# Editing a nanobody against a predicted metal-binding protein

The target was a predicted metal-binding protein, or possibly one domain of it. The nanobody's site centred on a glutamate-rich helix, together with a neighbouring loop and strand residues.

Target sequence: MGMKIGILHCLEATKVCAGCGCLDAFNLKKGSFTEYAKDDVLAAYFTCNGCKKQNCASPKEDKGMIEKVKRLQSEGIDVVHVGVCCENADGGFCERIEEIVEMIELKGIQIKNRTHV

Starting nanobody: EVQLQASGGGLVQAGGSLRLSCAASGSIVKLMRSAWYRQSPGKERELVAKSGILNTYYADSVKGRFTISNDAAKNTVDLQMNSLKPEDTAVYYCNAVFMIPEGGELVEDDVWGQGTQVTVSS

In silico complex, binder last:
């Protein structure tokens, strides 16, 4: 039985990113996906729902994010990769993404960094 | 229910090194995040270093000299302090957030260790 993988990516990046790099990397088992087997599947692809700059509620108070995380668990997602688009220019990760990955880990789902690299 | 026991403080000459450690006890599934704070007399407690699932942060005053780390097998949170200066003299506090089992679910437990004095003599 193969693993179910999800990808968490930056909402702002979707204004210009069509997801091709991440999907290509997963389909060809490149970048951060090299250890996955042919029967492992991509079963979730979702955004952070907004940025602090947009005055969005924290993820723990975001009903949409709460629903997404519940769905990851009920769908049996084993691991979520955090896309490179979630990295800040200063080399760290967006604080909203940090909080979201904590919510995901509390549901017993593993977090891994990066996608096409 | 989780407890953190701090150790490793003491007196050291400027330029020296110390390693602070906080050992966790209790039913722990996973360390979620950790931090070290310090407080000098008459000053507010300040964040020295923190490490989460994705990010590691150091205060500008300790960058390149201090390293936060953890050991999942031992459930310890460490702060390696090198090139110590008299200005680093303070009481140091560890903080960690653990994933623990509770009632068939996983929850966070936010825990502080006791203060550990570090004194750097010139």
């Amino acid at each position: 039985m193969g693993m179910k993988i999800g990808i968490l990516h930056c909402l702002e990046a979707t204004k210009v990113c069509a997801g091709c790099g991440c999907l290509d990397a997963f389909n060809l088992k490149k970048g951060s996906f090299t250890e996955y087997a042919k029967d492992d599947v991509l079963a979730a692809y979702f955004t952070c729902n907004g940025c602090k700059k947009q005055n969005c509620a924290s993820p723990k108070e975001d009903k949409g994010m709460i629903e997404k995380v519940k769905r990851l668990q009920s769908e049996g997602i084993d691991v979520v990769h955090v896309g490179v688009c979630c990295e800040n220019a200063d080399g760290g990760f967006c604080e909203r993404i940090e909080e979201i990955v904590e919510m995901i880990e509390l549901k017993g789902i593993q977090i891994k960094n990066r996608t096409h690299v | 229910e989780v407890q953190l026991q701090a150790s490793g403080g003491g007196l050291v000459q400027a330029g020296g090194s110390l390693r602070l450690s906080c050992a966790a006890s209790g039913s722990i599934v996973k360390l979620m995040r950790s931090a070290w704070y310090r407080q000098s007399p008459g000053k507010e407690r300040e964040l020295v270093a923190k490490s989460g699932i994705l990010n590691t942060y150091y205060a500008d005053s300790v960058k390149g000299r201090f390293t936060i780390s953890n050991d999942a097998a031992k459930n310890t949170v460490d702060l390696q302090m090198n090139s110590l200066k008299p200005e680093d003299t303070a009481v140091y506090y560890c903080n960690a957030v653990f994933m623990i089992p509770e009632g068939g679910e996983l929850v966070e437990d936010d825990v502080w260790g006791q203060g550990t004095q570090v004194t750097v003599s010139s």

Every structure and binding outcome here was computed, not measured. Numbering runs sequentially along each chain and follows no antibody scheme.

In the starting model, the binder's CDR1 loop formed salt bridges from Lys30 to target Glu105 and from Arg33 to target Glu102. In CDR2, Ile53 and Leu54 lay against a largely hydrophobic patch around target Val101, while Met99 in CDR3 touched target Glu105 and Leu106. Each round edited the best design so far, called the baseline.

## Round 1: Gly52Lys/Glu108Ile

Gly52Lys/Glu108Ile was predicted to diminish binding sharply. Binder Gly52 had only grazed target Glu98, while binder Glu108 had a salt bridge to target Lys60. The variant could not be placed reliably, and neither edit could be singled out as the cause.

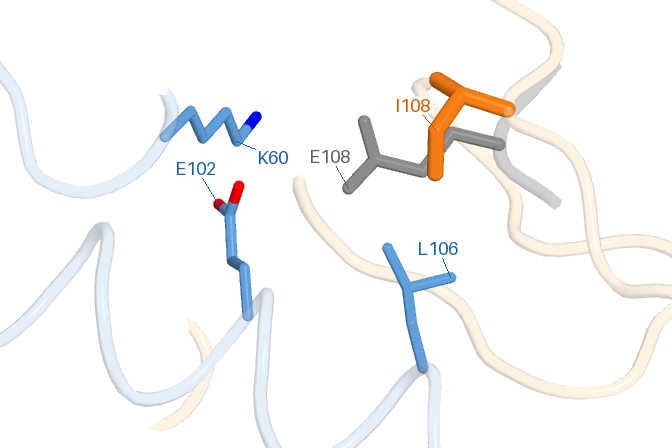
Glu108Ile overlaid on the earlier pose, with the old side chain gray, the new one orange, and target Lys60, Glu102 and Leu106 blue. Dashes in these pictures mark polar contacts in a single prediction; only those that persist from model to model count as bonds in the text.

## Round 2: Arg33Phe/Leu54Gln

With Arg33Phe/Leu54Gln, the nanobody was expected to be a far weaker binder. One edit removed the charge that paired with target Glu102, and the other put a polar amide where leucine had met target Phe93, Ile97 and Val101. Either could explain why no dependable pose emerged.

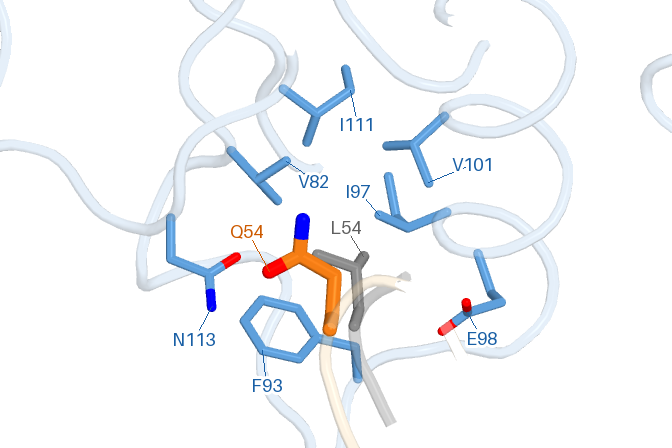
Leu54Gln overlaid on the earlier pose, near target Phe93, Ile97 and Val101.

## Round 3: Met32Arg

Met32Arg made the design much less likely to bind, by the model. Methionine had rested against target Glu102, but arginine left the binder's position uncertain. Despite the acidic surroundings, this spot may suit a nonpolar side chain better than a long, charged one.

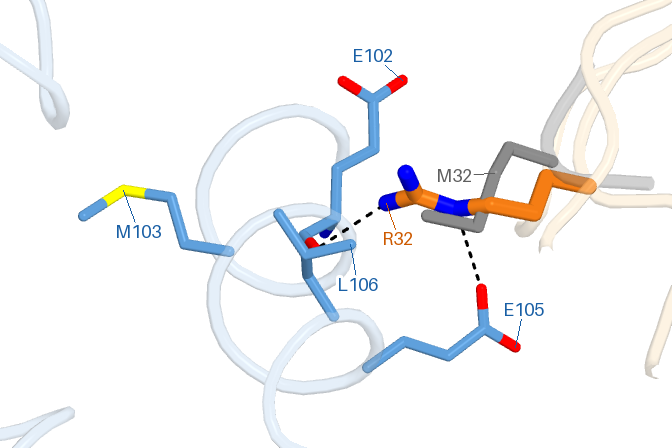
Met32Arg beside target Glu102, Glu105 and Leu106.

## Round 4: Asn55Gly

Asn55Gly was predicted to boost binding and entered the baseline. Asparagine had hydrogen-bonded to target Glu98 and the backbone of target Phe93, whereas glycine made no lasting contact.

The surrounding contacts shifted too. Binder Ile53 and Leu54 lost their backbone hydrogen bonds to target Glu98, and Leu54 left target Ile97 but gained a backbone hydrogen bond to target Asn113. Binder Lys50 formed a salt bridge with Glu98, and binder Met32 reached target Glu105. Glycine's backbone freedom may have let CDR2 settle more comfortably.

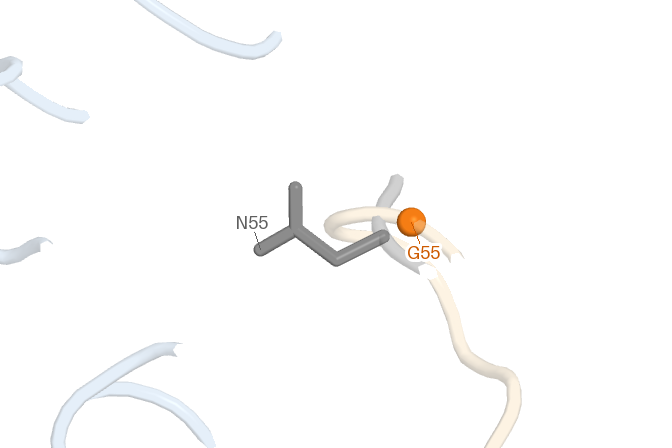
Asn55Gly, with the old binder overlaid on the new pose and no target residue near enough to draw.

## Round 5: Leu54Phe

Leu54Phe was predicted to destabilize the complex severely. Leucine had fitted among target Val82, Phe93, Glu98 and Val101, but phenylalanine gave no trustworthy arrangement. Its rigid ring was probably too bulky for that space.

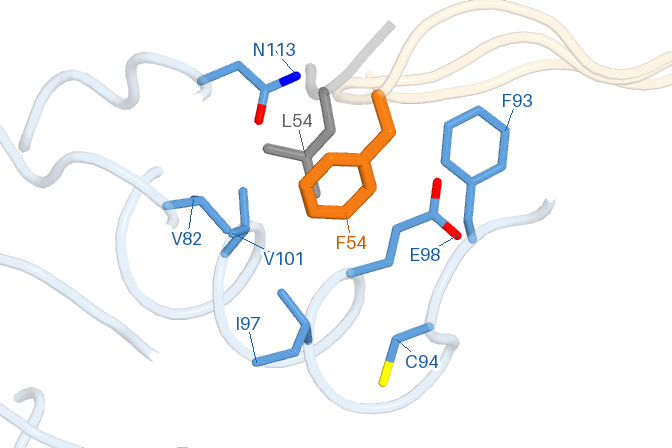
Leu54Phe among target Val82, Phe93, Glu98 and Val101.

## Round 6: Met32Leu/Ile53Leu

The Met32Leu/Ile53Leu variant was expected to be a stronger binder, and both edits were carried forward. Binder Leu32 kept target Glu102 and Glu105 but gave up Leu106. Binder Leu53 touched the same target residues as isoleucine had: Val101, Glu102, Glu105 and Ile111. A better fit in shape is plausible, though the contacts neither explained the gain nor assigned it to one edit.

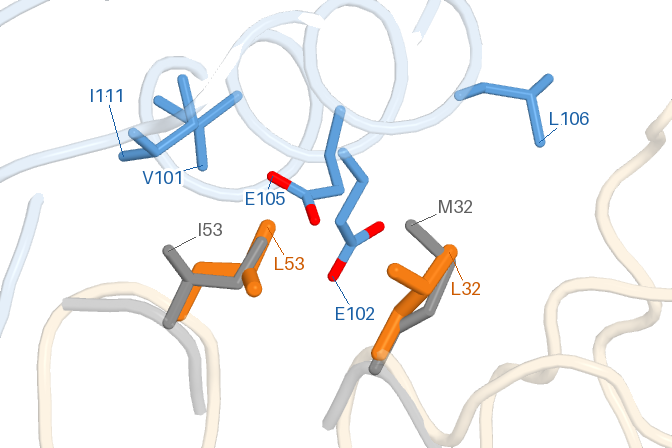
Ile53Leu and Met32Leu against target Val101, Glu102, Glu105 and Ile111.

## Round 7: Met99Ile

Met99Ile left predicted binding essentially unchanged, so methionine stayed. The shorter isoleucine held on to target Leu106 but lost Glu105, while binder Glu108 shifted its packing from target Leu106 to Glu102. This part of the interface seemed to tolerate some rearrangement.

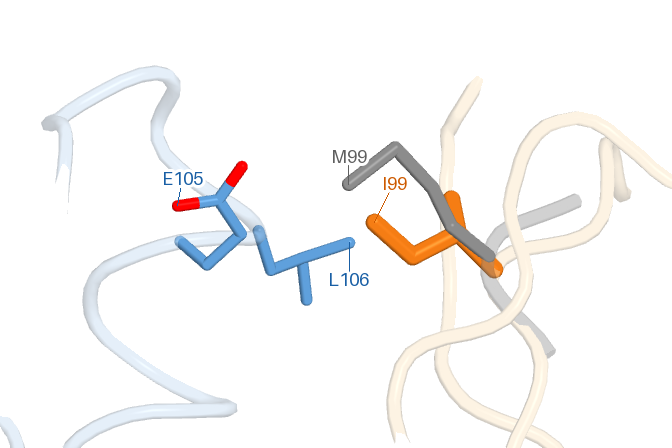
Met99Ile next to target Glu105 and Leu106.

## Round 8: Leu54Ile

By the model, Leu54Ile made the nanobody less likely to bind. Isoleucine retained leucine's packing partners and the backbone hydrogen bond to target Asn113, so the contacts offered no explanation. Branching closer to the backbone may have fitted less well.

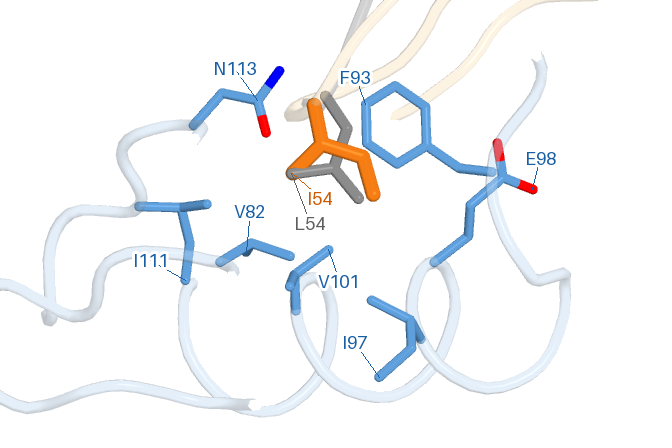
Leu54Ile surrounded by target Val82, Phe93, Val101 and Asn113.

## Round 9: Leu54Ile/Gly55Asn

Together, Leu54Ile/Gly55Asn were predicted to diminish binding greatly. The baseline had binder Leu54 packed against target Phe93 and Gly55 just brushing it, but the variant found no convincing pose. Since Leu54Ile alone had cost less, restoring asparagine apparently added to the damage.

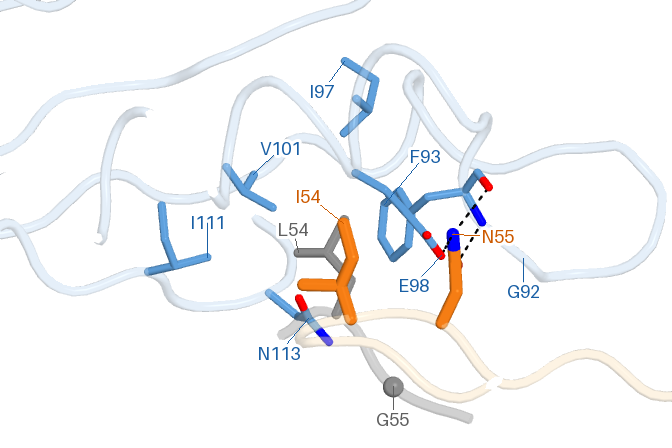
Leu54Ile and Gly55Asn near target Gly92, Phe93, Glu98 and Val101.

## Round 10: Glu108Ala

Glu108Ala was predicted to stabilize the complex and joined the baseline. The binder's glutamate had paired with target Lys60 and leaned on target Leu106, but it also sat near the negative charge of target Glu102. Alanine only skimmed Leu106, and elsewhere binder Leu54 lost its packing against target Glu98. Relief from charge repulsion probably outweighed the lost salt bridge.

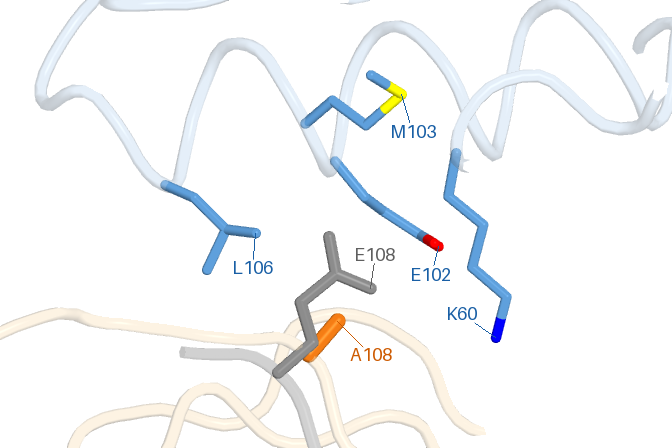
Glu108Ala with target Lys60, Glu102 and Leu106.

## Round 11: Leu54Lys

A much weaker binder was expected from Leu54Lys. Leucine had nestled against target Val82, Phe93 and Val101, and with lysine the model could not settle on a pose. Burying a charge among those nonpolar side chains would likely be costly.

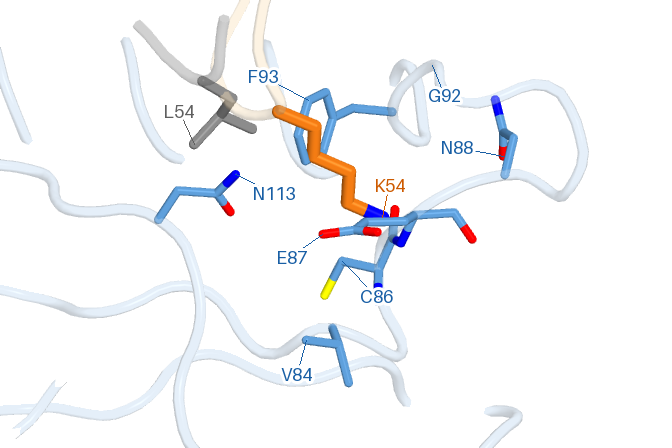
Leu54Lys overlaid on the earlier pose, near target Val84, Glu87, Phe93 and Asn113.

## Round 12: Leu32Phe/Leu54Ile

Leu32Phe/Leu54Ile was predicted to diminish binding. Binder Phe32 added target Leu106, while binder Ile54 traded target Phe93 for Ile97, Glu98 and a backbone hydrogen bond to Asn113. Binder Lys50 moved its packing from target Glu98 to Phe93, and binder Leu53 and Tyr57 lost target Ile111 and Asp90, respectively. The new contacts apparently did not repay that disruption.

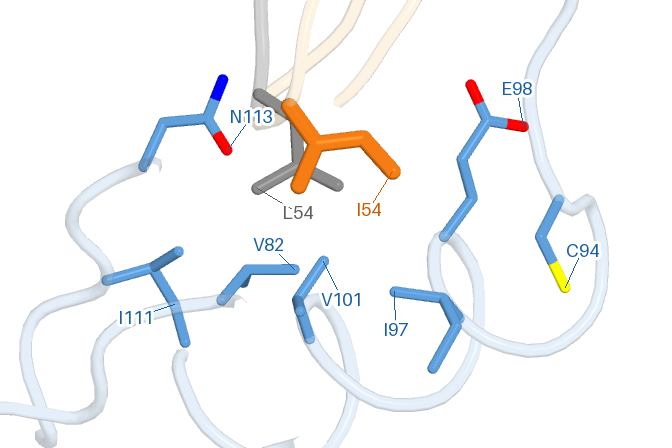
Leu54Ile beside target Val82, Ile97, Glu98 and Val101.

## Round 13: Leu32Phe/Gly55Asn

The model rated Leu32Phe/Gly55Asn far less likely to bind. Binder Phe32 again reached target Leu106, and binder Asn55 recovered its hydrogen bonds to target Phe93 and Glu98. However, binder Lys50 lost its packing and salt bridge with Glu98, and binder Leu53 lost target Ile111. Asparagine may have competed with lysine for the same glutamate.

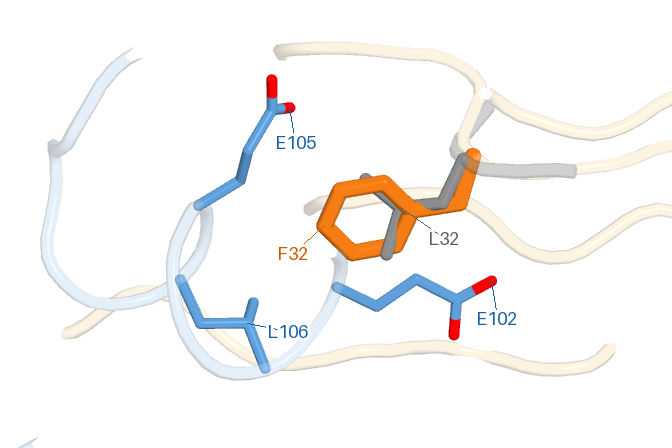
Leu32Phe facing target Glu102, Glu105 and Leu106.

## Round 14: Ser51Asp

Ser51Asp made no appreciable difference to predicted binding and was not kept. Neither serine nor aspartate touched the target consistently, which may be why the added charge mattered so little.

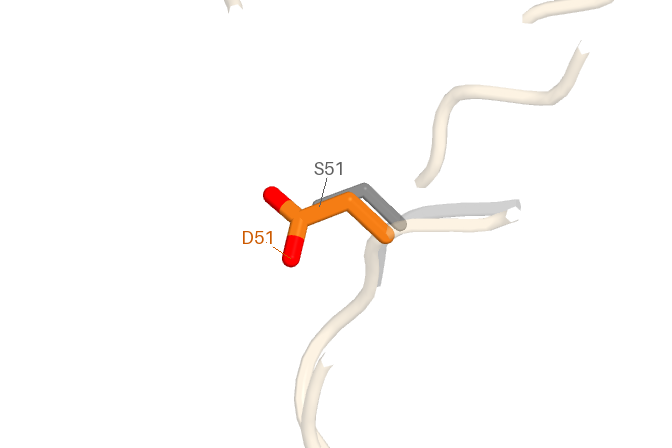
Ser51Asp, with no target residue close enough to show.

## Round 15: Leu32Phe

On its own, Leu32Phe was predicted to destabilize the complex. The ring kept target Glu102 and Glu105 and added Leu106, but binder Lys50, Leu53 and Met99 lost their packing against target Glu98, Ile111 and Glu105, respectively. Extra bulk may have nudged those residues out of place. The steeper decline in round 13 suggested that Gly55Asn had carried a cost of its own.

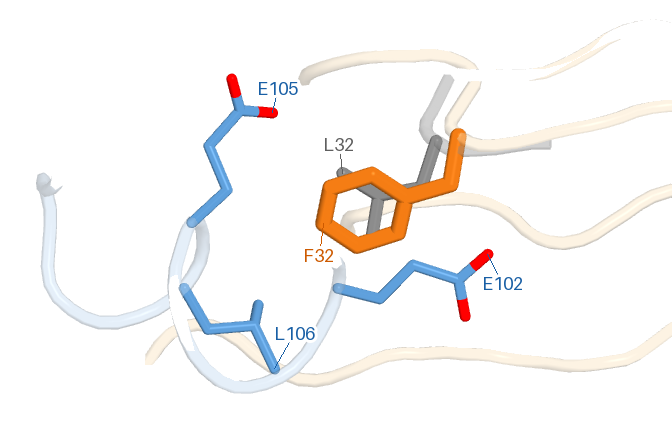
Leu32Phe alongside target Glu102, Glu105 and Leu106.

## Round 16: Tyr57Lys

Tyr57Lys was expected to yield a far weaker binder. Tyrosine had lain against Asp90 and Gly92 in the target's loop, and its replacement left no reliable pose. A flat ring may suit that surface better than a flexible cation, even beside an aspartate.

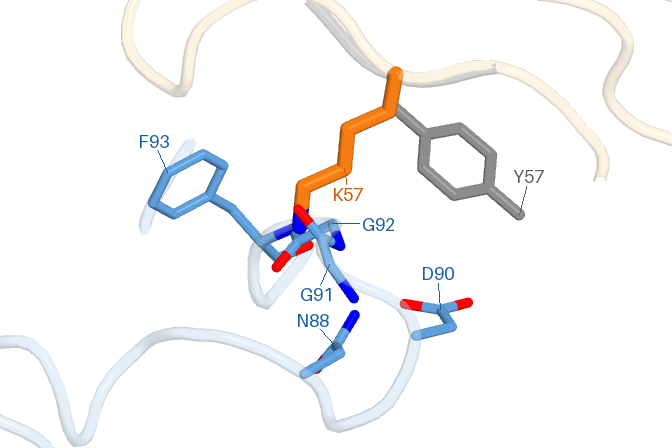
Tyr57Lys overlaid on the earlier pose, by target Asp90, Gly91 and Gly92.

## Round 17: Leu53Pro

With Leu53Pro, the design was less likely to bind, by the model. Proline kept target Ile111 but no longer reached Val101, Glu102 or Glu105. Binder Lys30 also lost its salt bridge, and binder Leu32 and Lys50 lost some helix packing, although binder Ala108 gained target Glu102. The short, rigid proline probably loosened the grip on the helix.

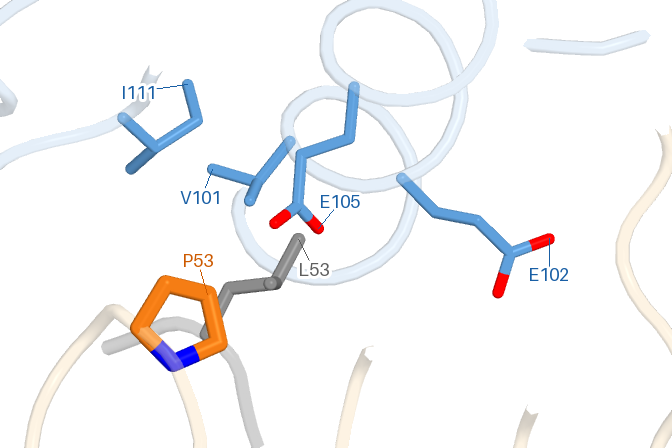
Leu53Pro near target Val101, Glu102, Glu105 and Ile111.

## Round 18: Leu32Phe/Leu106Met

Leu32Phe/Leu106Met was predicted to diminish binding. The binder's residue 106 scarcely met the target's own Leu106, whether as leucine or methionine. Binder Phe32 reached that target residue, while binder Leu53 and Met99 again lost target Ile111 and Glu105. The resemblance to round 15 pointed to phenylalanine as the main cause.

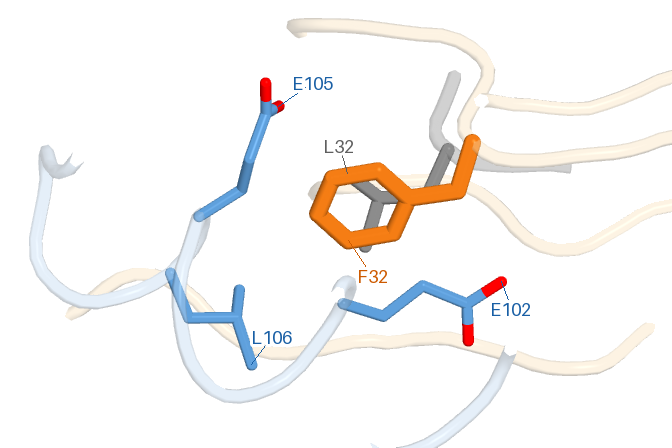
Leu32Phe with target Glu102, Glu105 and Leu106.

## Round 19: Leu54Tyr

Leu54Tyr was predicted to destabilize the complex greatly. Leucine's fit against target Val82, Phe93 and Val101 gave way to an uncertain placement. As with phenylalanine, the aromatic ring was probably too large.

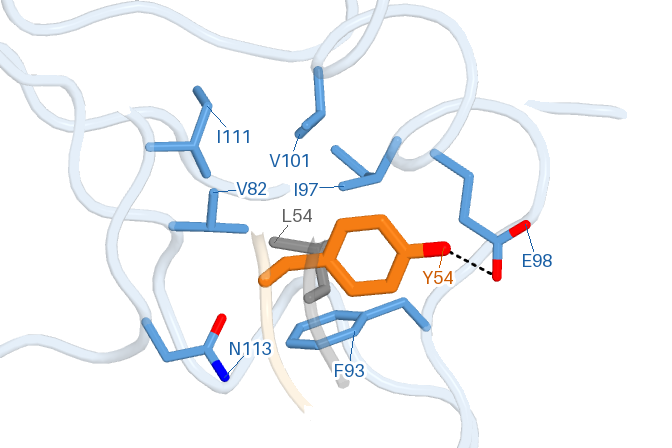
Leu54Tyr among target Val82, Phe93, Val101 and Asn113.

## The resulting design

The best design was the baseline from round 10, carrying Met32Leu/Ile53Leu/Asn55Gly/Glu108Ala. It was expected to be a far stronger binder than the starting nanobody, with moderate confidence in its modelled interface.

Final sequence: EVQLQASGGGLVQAGGSLRLSCAASGSIVKLLRSAWYRQSPGKERELVAKSGLLGTYYADSVKGRFTISNDAAKNTVDLQMNSLKPEDTAVYYCNAVFMIPEGGELVADDVWGQGTQVTVSS

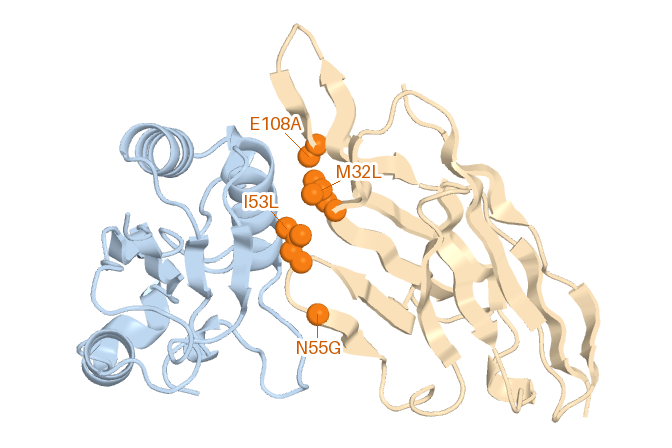
The whole final complex, with the target pale blue, the binder pale orange and the side chains changed from the start as orange spheres.

## What this target wants from a binder

The predictions favored leucine at three binder positions: 32 against target Glu102 and Glu105, 53 between the target's helix and Ile111, and 54 against target Val82, Phe93 and Val101. Position 54 was especially selective, with isoleucine faring worse and aromatic rings or lysine far worse.

Around that core, the favored design paired binder Lys30, Arg33 and Lys50 with target Glu105, Glu102 and Glu98, respectively, although none of those positive charges was tested alone. Binder Tyr57 covered the target's loop, and binder position 99 accepted either methionine or isoleucine.

The predictions also preferred small residues in two places on the binder: glycine over asparagine at 55, and alanine over glutamate at 108. They argued against arginine or phenylalanine at 32, proline at 53 and lysine at 57. On this acidic site, they favored a close nonpolar fit and the removal of a like charge over simply adding bulk, hydrogen bonds or positive charge.